Biochemist: The target is a terpene synthase N-terminal domain-containing protein from Triticum, the wheat genus, and the sequence may be one domain of a longer protein. The binder is a nanobody, a single antibody domain, numbered here straight along its chain.

Target sequence: MKTRRDKLKKDVLLLFKTCTNNLDRMTLVDVVQRLGIEHLFEEQTATALTDIHRSEFNSSNLHDVSLRFRLLREHGLWVSPGIHIHI

Starting nanobody: DVQLVESGGGLVQPGGSLRLSCAASESTLSSYMMAWYRQGPGEQRELVAVINTDGKALYADSVKGRFTISRDNAKNMVYLLMSNLRPEDTAVYYCNRLLLGPWGQGTQVTVSS

Computed backbone of the complex, before any changes:
């Protein structure tokens, strides 16, 4: 049991270190949430979300835009309601 | 849904080399962070190497300096070049988009004298 958690934690920390863009960061934070292990990575998640929040996000992919919005709101980061999405 | 097919495994002597390949038929791999995992006999699956969408790679300590992950976006392929192979590298190797699956059948690598 302890070894399994330690191995998973090591693997996820490596994944966080590999992220160099906000799509990777958003995807990884979403994965950590869906696996139910976000509480083990609070520092990494907070850092990733800060980077996501501060950076300009240019995407025509509605899924990516919606994911960014959800993640930021869920973690108490202010998101402008003036985002325009052409349908 | 993405179907991932691993290939290139085989039997190799200690100190030998192999190149594993990962192909997808339904989506472009270039849009995803990709990873190689391995599962030894009676062991849990473990992360071996990861390459992000910008081409940056990181490795587990156990393989650092011996393995190289790469991608060829034009061919929609991800590779794992394994060098200086050791008996403890014996495992089924899987490629995947992070930890969420779906998992392929994998490709067996056996390092034995």
């Amino acid at each position: 049991m302890k070894t399994r958690r330690d191995k998973l934690k090591k693997d996820v920390l490596l994944l966080f270190k590999t992220c160099t863009n906000n799509l990777d960061r958003m995807t990884l934070v979403d994965v950590v949430q869906r696996l139910g292990i976000e509480h083990l990575f609070e520092e990494q998640t907070a850092t990733a979300l800060t980077d996501i929040h501060r950076s300009e996000f240019n995407s025509s992919n509605l899924h990516d835009v919606s994911l960014r919005f959800r993640l930021l709101r869920e973690h108490g980061l202010w998101v402008s309601p003036g985002i325009h999405i052409h349908i | 849904d993405v179907q991932l097919v691993e290939s290139g495994g085989g039997l190799v002597q200690p100190g030998g080399s192999l190149r594993l390949s990962c192909a997808a038929s339904e989506s472009t791999l270039s849009s995803y962070m990709m990873a190689w995992y391995r599962q030894g006999p009676g062991e849990q699956r473990e992360l071996v190497a990861v390459i992000n969408t910008d081409g940056k790679a990181l490795y587990a300590d156990s393989v650092k300096g011996r393995f190289t992950i790469s991608r060829d976006n034009a061919k929609n392929m991800v590779y794992l070049l394994m060098s200086n192979l050791r008996p403890e590298d014996t495992a089924v190797y899987y490629c995947n988009r992070l930890l969420l699956g779906p998992w392929g059948q994998g490709t067996q690598v056996t390092v034995s004298s």

How does the starting design sit?

Structural biologist: Every structure here is modelled, and every verdict on binding is a prediction drawn from the modelled interface; nothing is measured. In the model, the nanobody lies across target helices and the short loop Cys19-Thr20-Asn21. From CDR1, Met33 packs against the target's Cys19 and Asp24. CDR2 supplies most of the polar contacts: Asn52, Thr53 and Asp54 hydrogen-bond around that loop and Asp24, while Val50 and Leu58 pack on the helix before it. In CDR3, Leu98, Leu99 and Leu100 rest on the target's Leu15, Leu35 and Val31 respectively. Framework residues join in too: Leu47 packs on Asp11, Leu14 and Leu15, and Glu46 forms a salt bridge with Lys7.

Biochemist: Start with CDR1. What does Ser31Gly do?

Structural biologist: It brings a predicted gain, so Gly31 is carried forward. The position itself explains little: serine only grazes the target's Leu23, and so does glycine. The new contacts are in CDR3, where Leu98 now also packs on Thr27 and Leu99 on Leu15. Perhaps the smaller residue lets the nanobody settle slightly differently, but that is an inference.

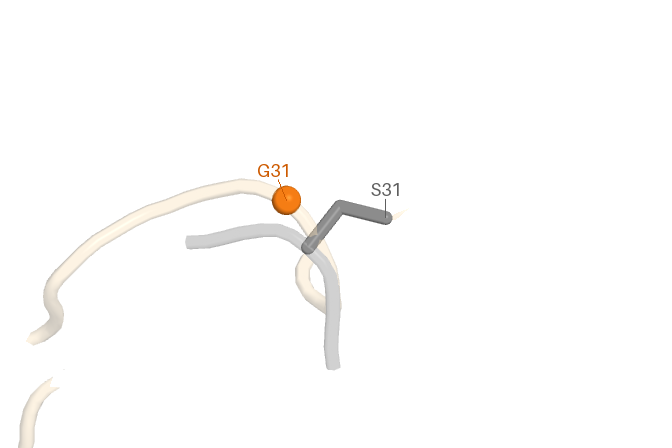
Close-up of Ser31Gly, with the old side chain in gray and the new one in orange; target residues are shown in blue where drawn, but none is close enough here. Only one of the repeated predictions is pictured each time, with dashes for its possible hydrogen bonds; some don't hold up in repeat predictions, and the text doesn't count them.

Biochemist: Next, CDR3, with a much larger aromatic: Leu98Trp.

Structural biologist: Computed binding goes down sharply, and the best design so far keeps Leu98. That leucine packs among the target's Leu15, Thr27, Leu28 and Val31. With tryptophan, the model cannot settle on a placement, so there are no new contacts to read. A likely reason is size: tryptophan may be too bulky for the space leucine occupies.

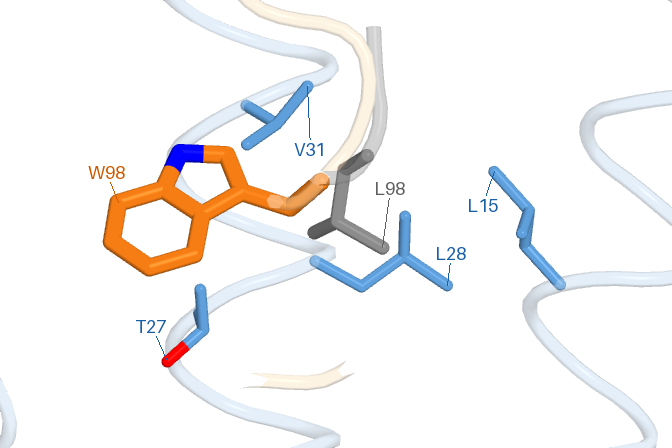
Close-up of Leu98Trp, the variant laid onto the earlier design's pose, with target residues Leu15, Thr27, Leu28 and Val31.

Biochemist: Now four swaps together in CDR1 and CDR2: Met33His + Ile51Thr + Thr53His + Asp54Ser.

Structural biologist: This variant underperforms in silico by a wide margin and is dropped. Before the swaps, Met33 packs on the target's Thr18, Cys19 and Asp24. Thr53 hydrogen-bonds to Asn21 and Asp24, Asp54 bonds to Thr20 and Asn21, and Ile51 merely grazes Thr18. Afterwards no reliable pose emerges. Several contact residues change at once, so the loss can't be pinned on any one of them.

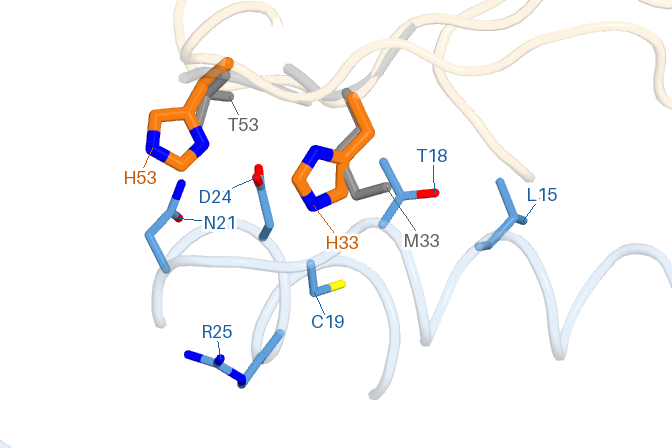
Close-up of Met33His and Thr53His, the variant laid onto the earlier design's pose, with target residues Leu15, Thr18, Cys19, Asn21, Asp24 and Arg25.

Biochemist: A single CDR2 swap, then: Val50Gln.

Structural biologist: A large predicted loss, so Val50 stays. Valine packs on the target's Leu14, Leu15 and Thr18, a mostly greasy patch. With glutamine, the model finds no dependable arrangement. The probable problem is polarity: an amide placed against two leucines gives up hydrophobic packing.

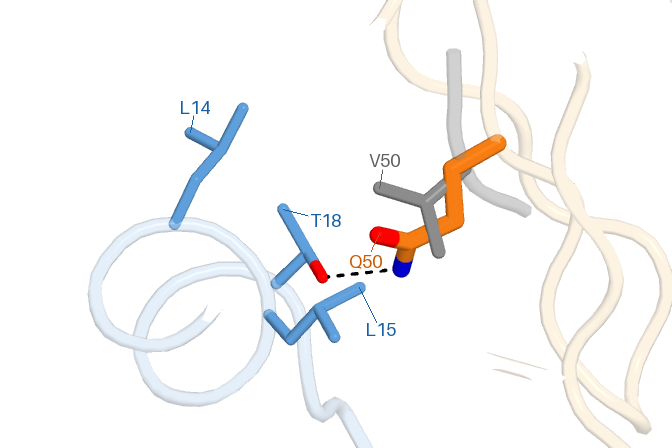
Close-up of Val50Gln, with target residues Leu14, Leu15 and Thr18.

Biochemist: What about Gly31Asp + Val50Ile + Ile51Thr + Leu58Arg, which keeps position 50 hydrophobic but brings in two charges?

Structural biologist: Computed binding drops steeply, and none of the four is kept. Before the change, Val50 packs on the target's Leu14, Leu15 and Thr18, and Leu58 on Leu14, Lys17 and Thr18; Gly31 and Ile51 make only glancing contact. The variant has no trustworthy pose. Arginine at 58 would bring a positive charge towards the target's Lys17, a plausible source of trouble, but the combination doesn't isolate it.

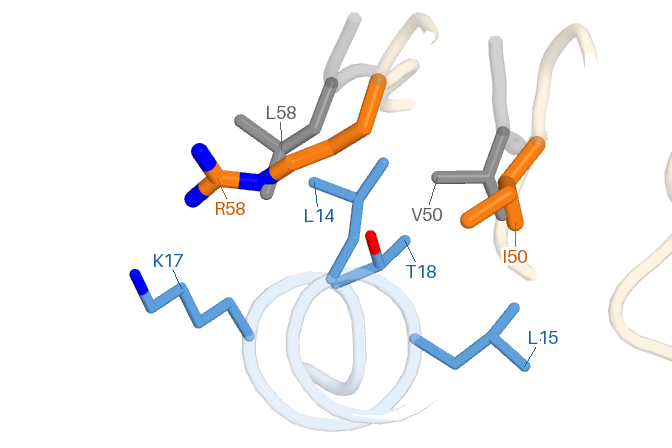
Close-up of Leu58Arg and Val50Ile, with target residues Leu14, Leu15, Lys17 and Thr18.

Biochemist: Back to CDR3 for Leu99Pro.

Structural biologist: It does far worse in the predictions, and Leu99 remains. Leucine packs on the target's Leu15 and Leu35. Once proline replaces it, the model no longer places the nanobody with any confidence. Proline is smaller and more rigid than leucine, so it probably fills this hydrophobic spot poorly.

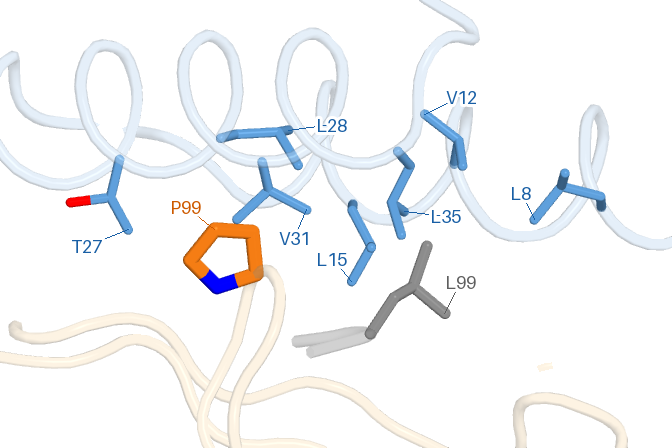
Close-up of Leu99Pro, the variant laid onto the earlier design's pose, with target residues Leu8, Val12, Leu15, Thr27, Leu28, Val31 and Leu35.

Biochemist: Thr53His appeared earlier among four swaps. What happens when it is made alone?

Structural biologist: On its own it still causes a large predicted loss, so Thr53 stays. This swap is therefore enough to sink a variant, though the shares of its three earlier companions remain unknown. Threonine hydrogen-bonds to the target's Asn21 and Asp24, packs on Asp24, and adds a bond from its own backbone to Asp24. The histidine variant yields no pose worth interpreting. Histidine is bulkier and has no hydroxyl, so it likely can't replace threonine in this tight polar spot.

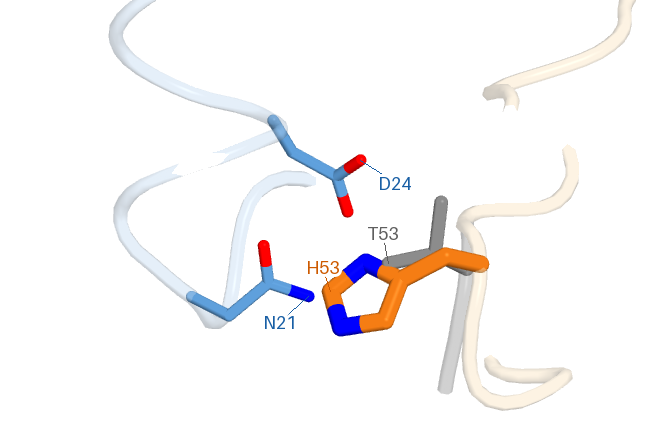
Close-up of Thr53His, the variant laid onto the earlier design's pose, with target residues Asn21 and Asp24.

Biochemist: And Gly101Asp, at the end of CDR3?

Structural biologist: A predicted loss, plain but not drastic; Gly101 is kept. Neither glycine nor aspartate holds a steady contact with the target. The differences lie elsewhere: Leu47 loses its backbone hydrogen bond to the target's Asp11, Lys56 loses its bond to the backbone of Lys17, and Leu98 no longer packs on Val31. Those losses fit the result, but the contacts don't show how residue 101 would cause them.

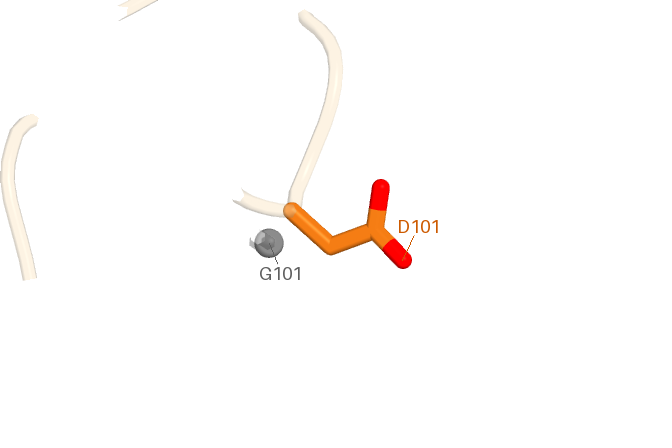
Close-up of Gly101Asp, with no target residue close enough to be drawn.

Biochemist: In CDR2, try Asp54Gln, which trades a charge for a longer neutral amide.

Structural biologist: Computed binding goes down, again clearly rather than hugely, and Asp54 stays. Aspartate hydrogen-bonds to the target's Thr20 and Asn21; glutamine only skims them. Its extra length may fit this loop less well. Nearby, Glu46 stops packing on Lys7, Leu47 loses its backbone bond to Asp11, and Thr53 no longer packs on Asp24.

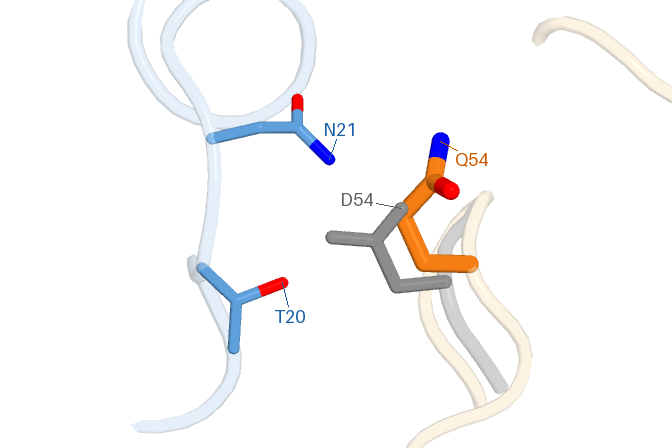
Close-up of Asp54Gln, with target residues Thr20 and Asn21.

Biochemist: Now Leu58Asn, a polar residue for a greasy one at the far end of CDR2.

Structural biologist: This one outperforms the best design so far in silico, and Asn58 is carried forward alongside Gly31. Leucine packs on the target's Leu14, Lys17 and Thr18. Asparagine keeps the packing on Leu14 and hydrogen-bonds to Thr18. Its polar side chain probably suits that threonine better than leucine does. There is a cost: the backbone bond from Thr53 to Asp24 disappears.

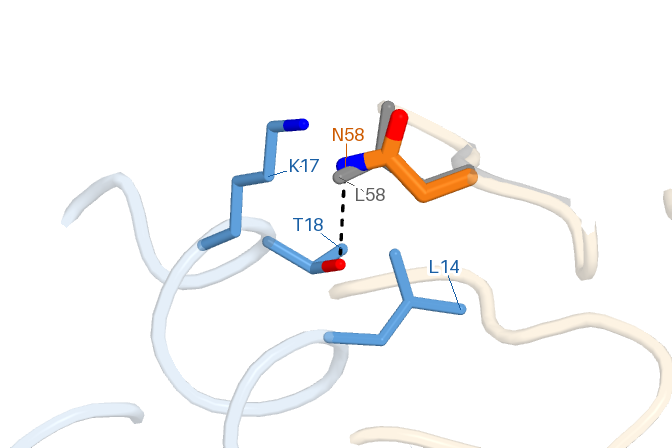
Close-up of Leu58Asn, with target residues Leu14, Lys17 and Thr18.

Biochemist: Next is Asn52Tyr, in the middle of CDR2.

Structural biologist: A large predicted loss, so Asn52 stays. Asparagine hydrogen-bonds to the backbone of the target's Thr18 and to Thr20, and packs on Thr18. Tyrosine does find partners: it bonds to the backbone of Leu15 and to Thr18, and packs on Cys19 and Asp24. But Met33 gives up Thr18 and Cys19 for Leu28, and Leu47 loses its backbone bond to Asp11. Thr53 regains its backbone bond to Asp24, while Asp54 ends up near that same negative charge. The likeliest culprit is tyrosine's bulk, which seems to displace its neighbours.

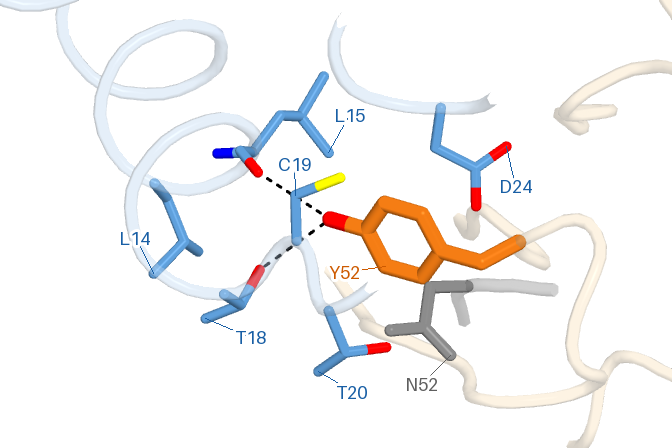
Close-up of Asn52Tyr, with target residues Leu14, Leu15, Thr18, Cys19, Thr20 and Asp24.

Biochemist: Then a spread of four: Met33His + Thr53Glu + Tyr59Asn + Leu100Asp.

Structural biologist: The variant falls far behind in the predictions and is set aside. Beforehand, Met33 packs on the target's Leu15, Thr18, Cys19 and Asp24; Thr53 bonds to Asn21 and Asp24; Leu100 packs on Val31, Arg34 and Leu35; Tyr59 just grazes Leu14. Afterwards the model offers no firm placement. Glutamate at 53 would put a negative charge near the target's Asp24, a possible clash of like charges, but nothing here separates the four effects.

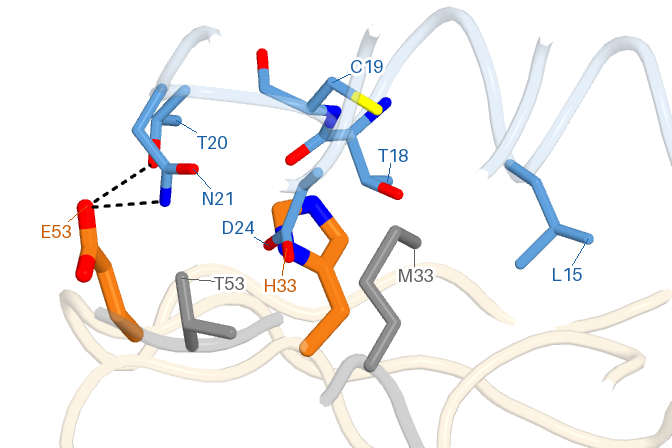
Close-up of Met33His and Thr53Glu, with target residues Leu15, Thr18, Cys19, Thr20, Asn21 and Asp24.

Biochemist: Asn52Tyr returns with company: Asn52Tyr + Thr53Ser + Leu99Asn + Leu100Asp. Does this set fare differently?

Structural biologist: No, computed binding again falls a long way, and the best design so far is unchanged. The nanobody shifts on the target. Asp100 gains a salt bridge with Arg34, and Tyr32 a hydrogen bond to the target's Asn61. Against that, Asn99 packs on Val31 instead of Leu15 and Leu35, Met33 trades Thr18 and Cys19 for Leu28, and Leu47 loses its backbone bond to Asp11. Ser53 still bonds to Asn21 and Asp24. Asn52Tyr alone already brings a large predicted loss, so it may account for much of this one; the other shares are unresolved.

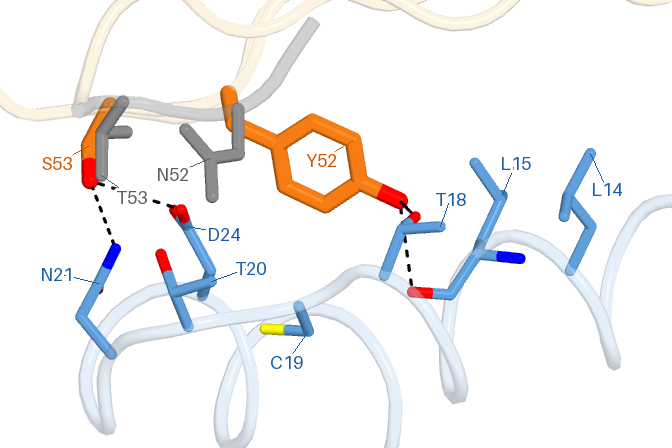
Close-up of Asn52Tyr and Thr53Ser, with target residues Leu14, Leu15, Thr18, Cys19, Thr20, Asn21 and Asp24.

Biochemist: Take Thr53Ser by itself.

Structural biologist: Predicted binding is essentially level, so threonine is retained. Serine keeps the hydrogen bond to the target's Asn21 but loses both the bond to Asp24 and the packing there. Lys56 also stops packing on Thr20. Serine is small and keeps the hydroxyl, which may be why the swap is tolerated.

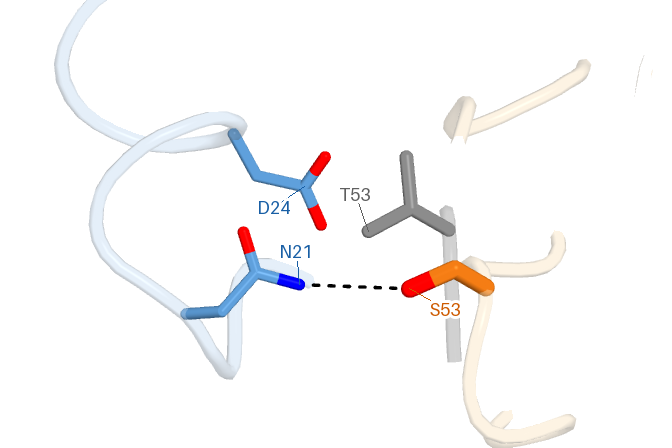
Close-up of Thr53Ser, with target residues Asn21 and Asp24.

Biochemist: Another group of four, across all three loops: Met34Leu + Asp54Ser + Gly55Ser + Leu98Thr.

Structural biologist: A predicted gain, and all four are carried forward. Ser54 keeps the hydrogen bond to the target's Asn21 but not the one to Thr20. Thr98 only skims Leu15, Leu28 and Val31, where leucine packs on Thr27 and Val31. Positions 34 and 55 have no steady target contact before or after. Nearby, Thr53 now packs on Leu23 and regains its backbone bond to Asp24, and Asn52 packs on Asp24 rather than Thr18, while Leu100 loses Leu35. With contacts both won and lost, the gain belongs to the set, not to any one swap.

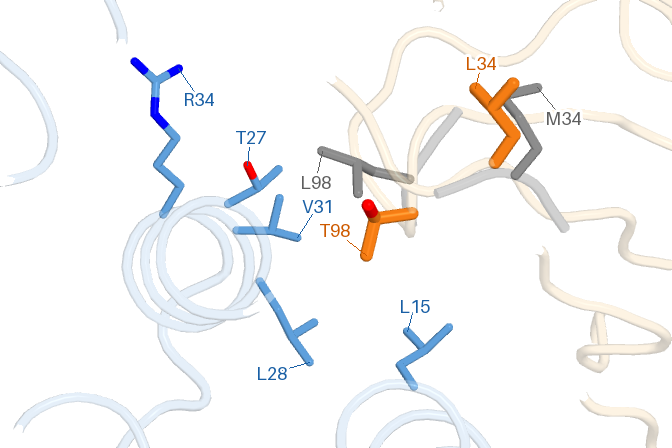
Close-up of Leu98Thr and Met34Leu, with target residues Leu15, Thr27, Leu28, Val31 and Arg34.

Biochemist: From there, Leu100Gln in CDR3.

Structural biologist: No real change in the predictions, so Leu100 stays. Leucine packs on the target's Arg34; glutamine packs on Val31 instead. One modest contact replaces another, which suggests that this spot can accept a neutral polar side chain.

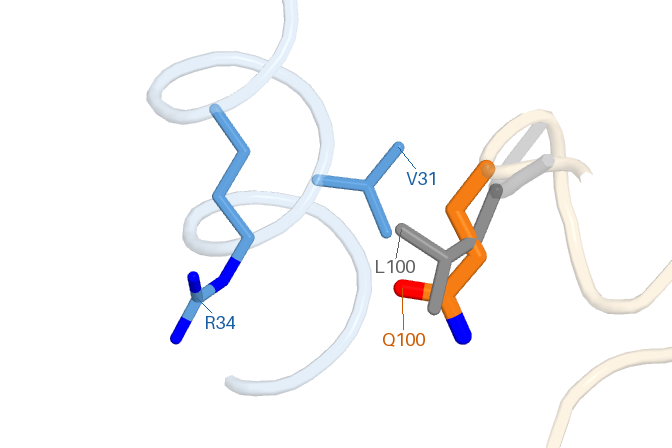
Close-up of Leu100Gln, with target residues Val31 and Arg34.

Biochemist: Its neighbour next: Leu99Met.

Structural biologist: Also about even in silico, and leucine is kept. Methionine holds on to the target's Leu15 and Leu35 and adds packing on Leu8 and Val12. Those extra contacts bring no predicted advantage. Both side chains are hydrophobic and similar in size, which probably explains why either will do.

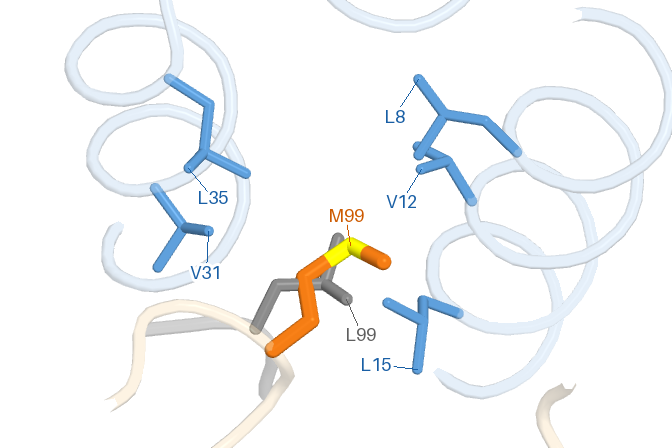
Close-up of Leu99Met, with target residues Leu8, Val12, Leu15, Val31 and Leu35.

Biochemist: And a more aromatic set: Ser54Tyr + Asn58His + Tyr59Phe + Leu99Trp.

Structural biologist: It underperforms the best design so far in silico, by a plain margin, and is not adopted. Tyr54 packs on the target's Thr20 but loses serine's bond to Asn21. His58 keeps its bond to Thr18 and the packing on Leu14 and Thr18, and adds Lys17. Phe59 grazes Leu14 just as tyrosine does. Trp99 reaches Leu8 and Asp11 and keeps Leu35, but gives up Leu15. Asn52 loses its bonds to Thr20 and Asp24, though it packs on Thr18 and Thr20, and Met33 gains a backbone bond to Asp24. The swaps came together, so the blame can't be divided.

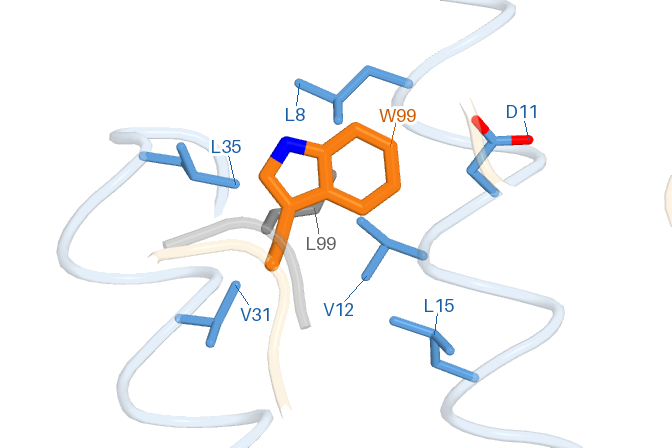
Close-up of Leu99Trp, with target residues Leu8, Asp11, Val12, Leu15, Val31 and Leu35.

Biochemist: Which design stands as the overall best?

Structural biologist: The one carrying Ser31Gly, Leu58Asn and the set Met34Leu + Asp54Ser + Gly55Ser + Leu98Thr. It shows a large predicted gain over the starting design, though confidence in its modelled interface is only moderate.

Overall best nanobody: DVQLVESGGGLVQPGGSLRLSCAASESTLSGYMLAWYRQGPGEQRELVAVINTSSKANYADSVKGRFTISRDNAKNMVYLLMSNLRPEDTAVYYCNRTLLGPWGQGTQVTVSS

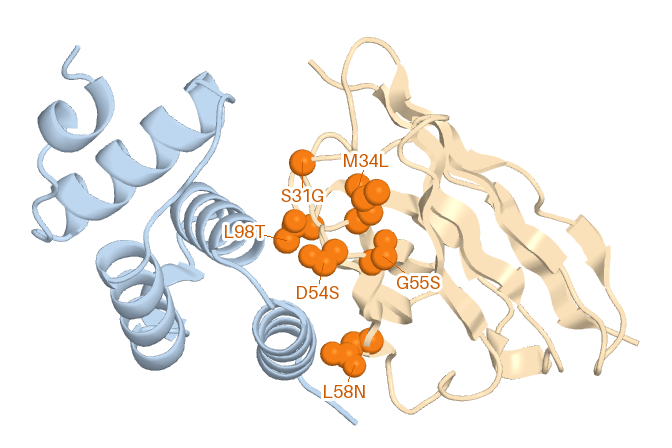
The whole final complex, with the target in pale blue, the binder in pale orange, and the side chains that differ from the start as orange spheres.

Biochemist: So what does this target want from a binder?

Structural biologist: The predictions favor a CDR2 that is compact and polar around the target's Thr18-to-Asp24 stretch, flanked by hydrophobic contacts on the helices.

At 50, they favor valine against Leu14 and Leu15; glutamine is heavily penalized, and isoleucine was tried only within a losing set. At 52, asparagine suits Thr18, Thr20 and Asp24, whereas tyrosine fails even alone. At 53, a small hydroxyl side chain works: threonine and serine come out level, while histidine is a large predicted loss. At 54, a short side chain that can reach Asn21 looks best. Glutamine does worse alone, but the support for serine comes from a group of swaps. At 58, asparagine beats leucine by pairing with Thr18.

In CDR3, position 99 wants a hydrophobic side chain of leucine's or methionine's size on Leu15 and Leu35, and not proline. Position 100 accepts leucine or glutamine; aspartate appeared only in losing sets. Position 98 should avoid tryptophan, while threonine is supported only as part of a set. Gly101 is better left alone, and glycine is favored over serine at 31. Met33 and Leu47 make recurring contacts worth preserving, although neither was tested by a swap of its own.

In short, the predictions favor modest side chains matched to their neighbours, and they warn against bulk at 52, 53 and 98 and against polarity at 50.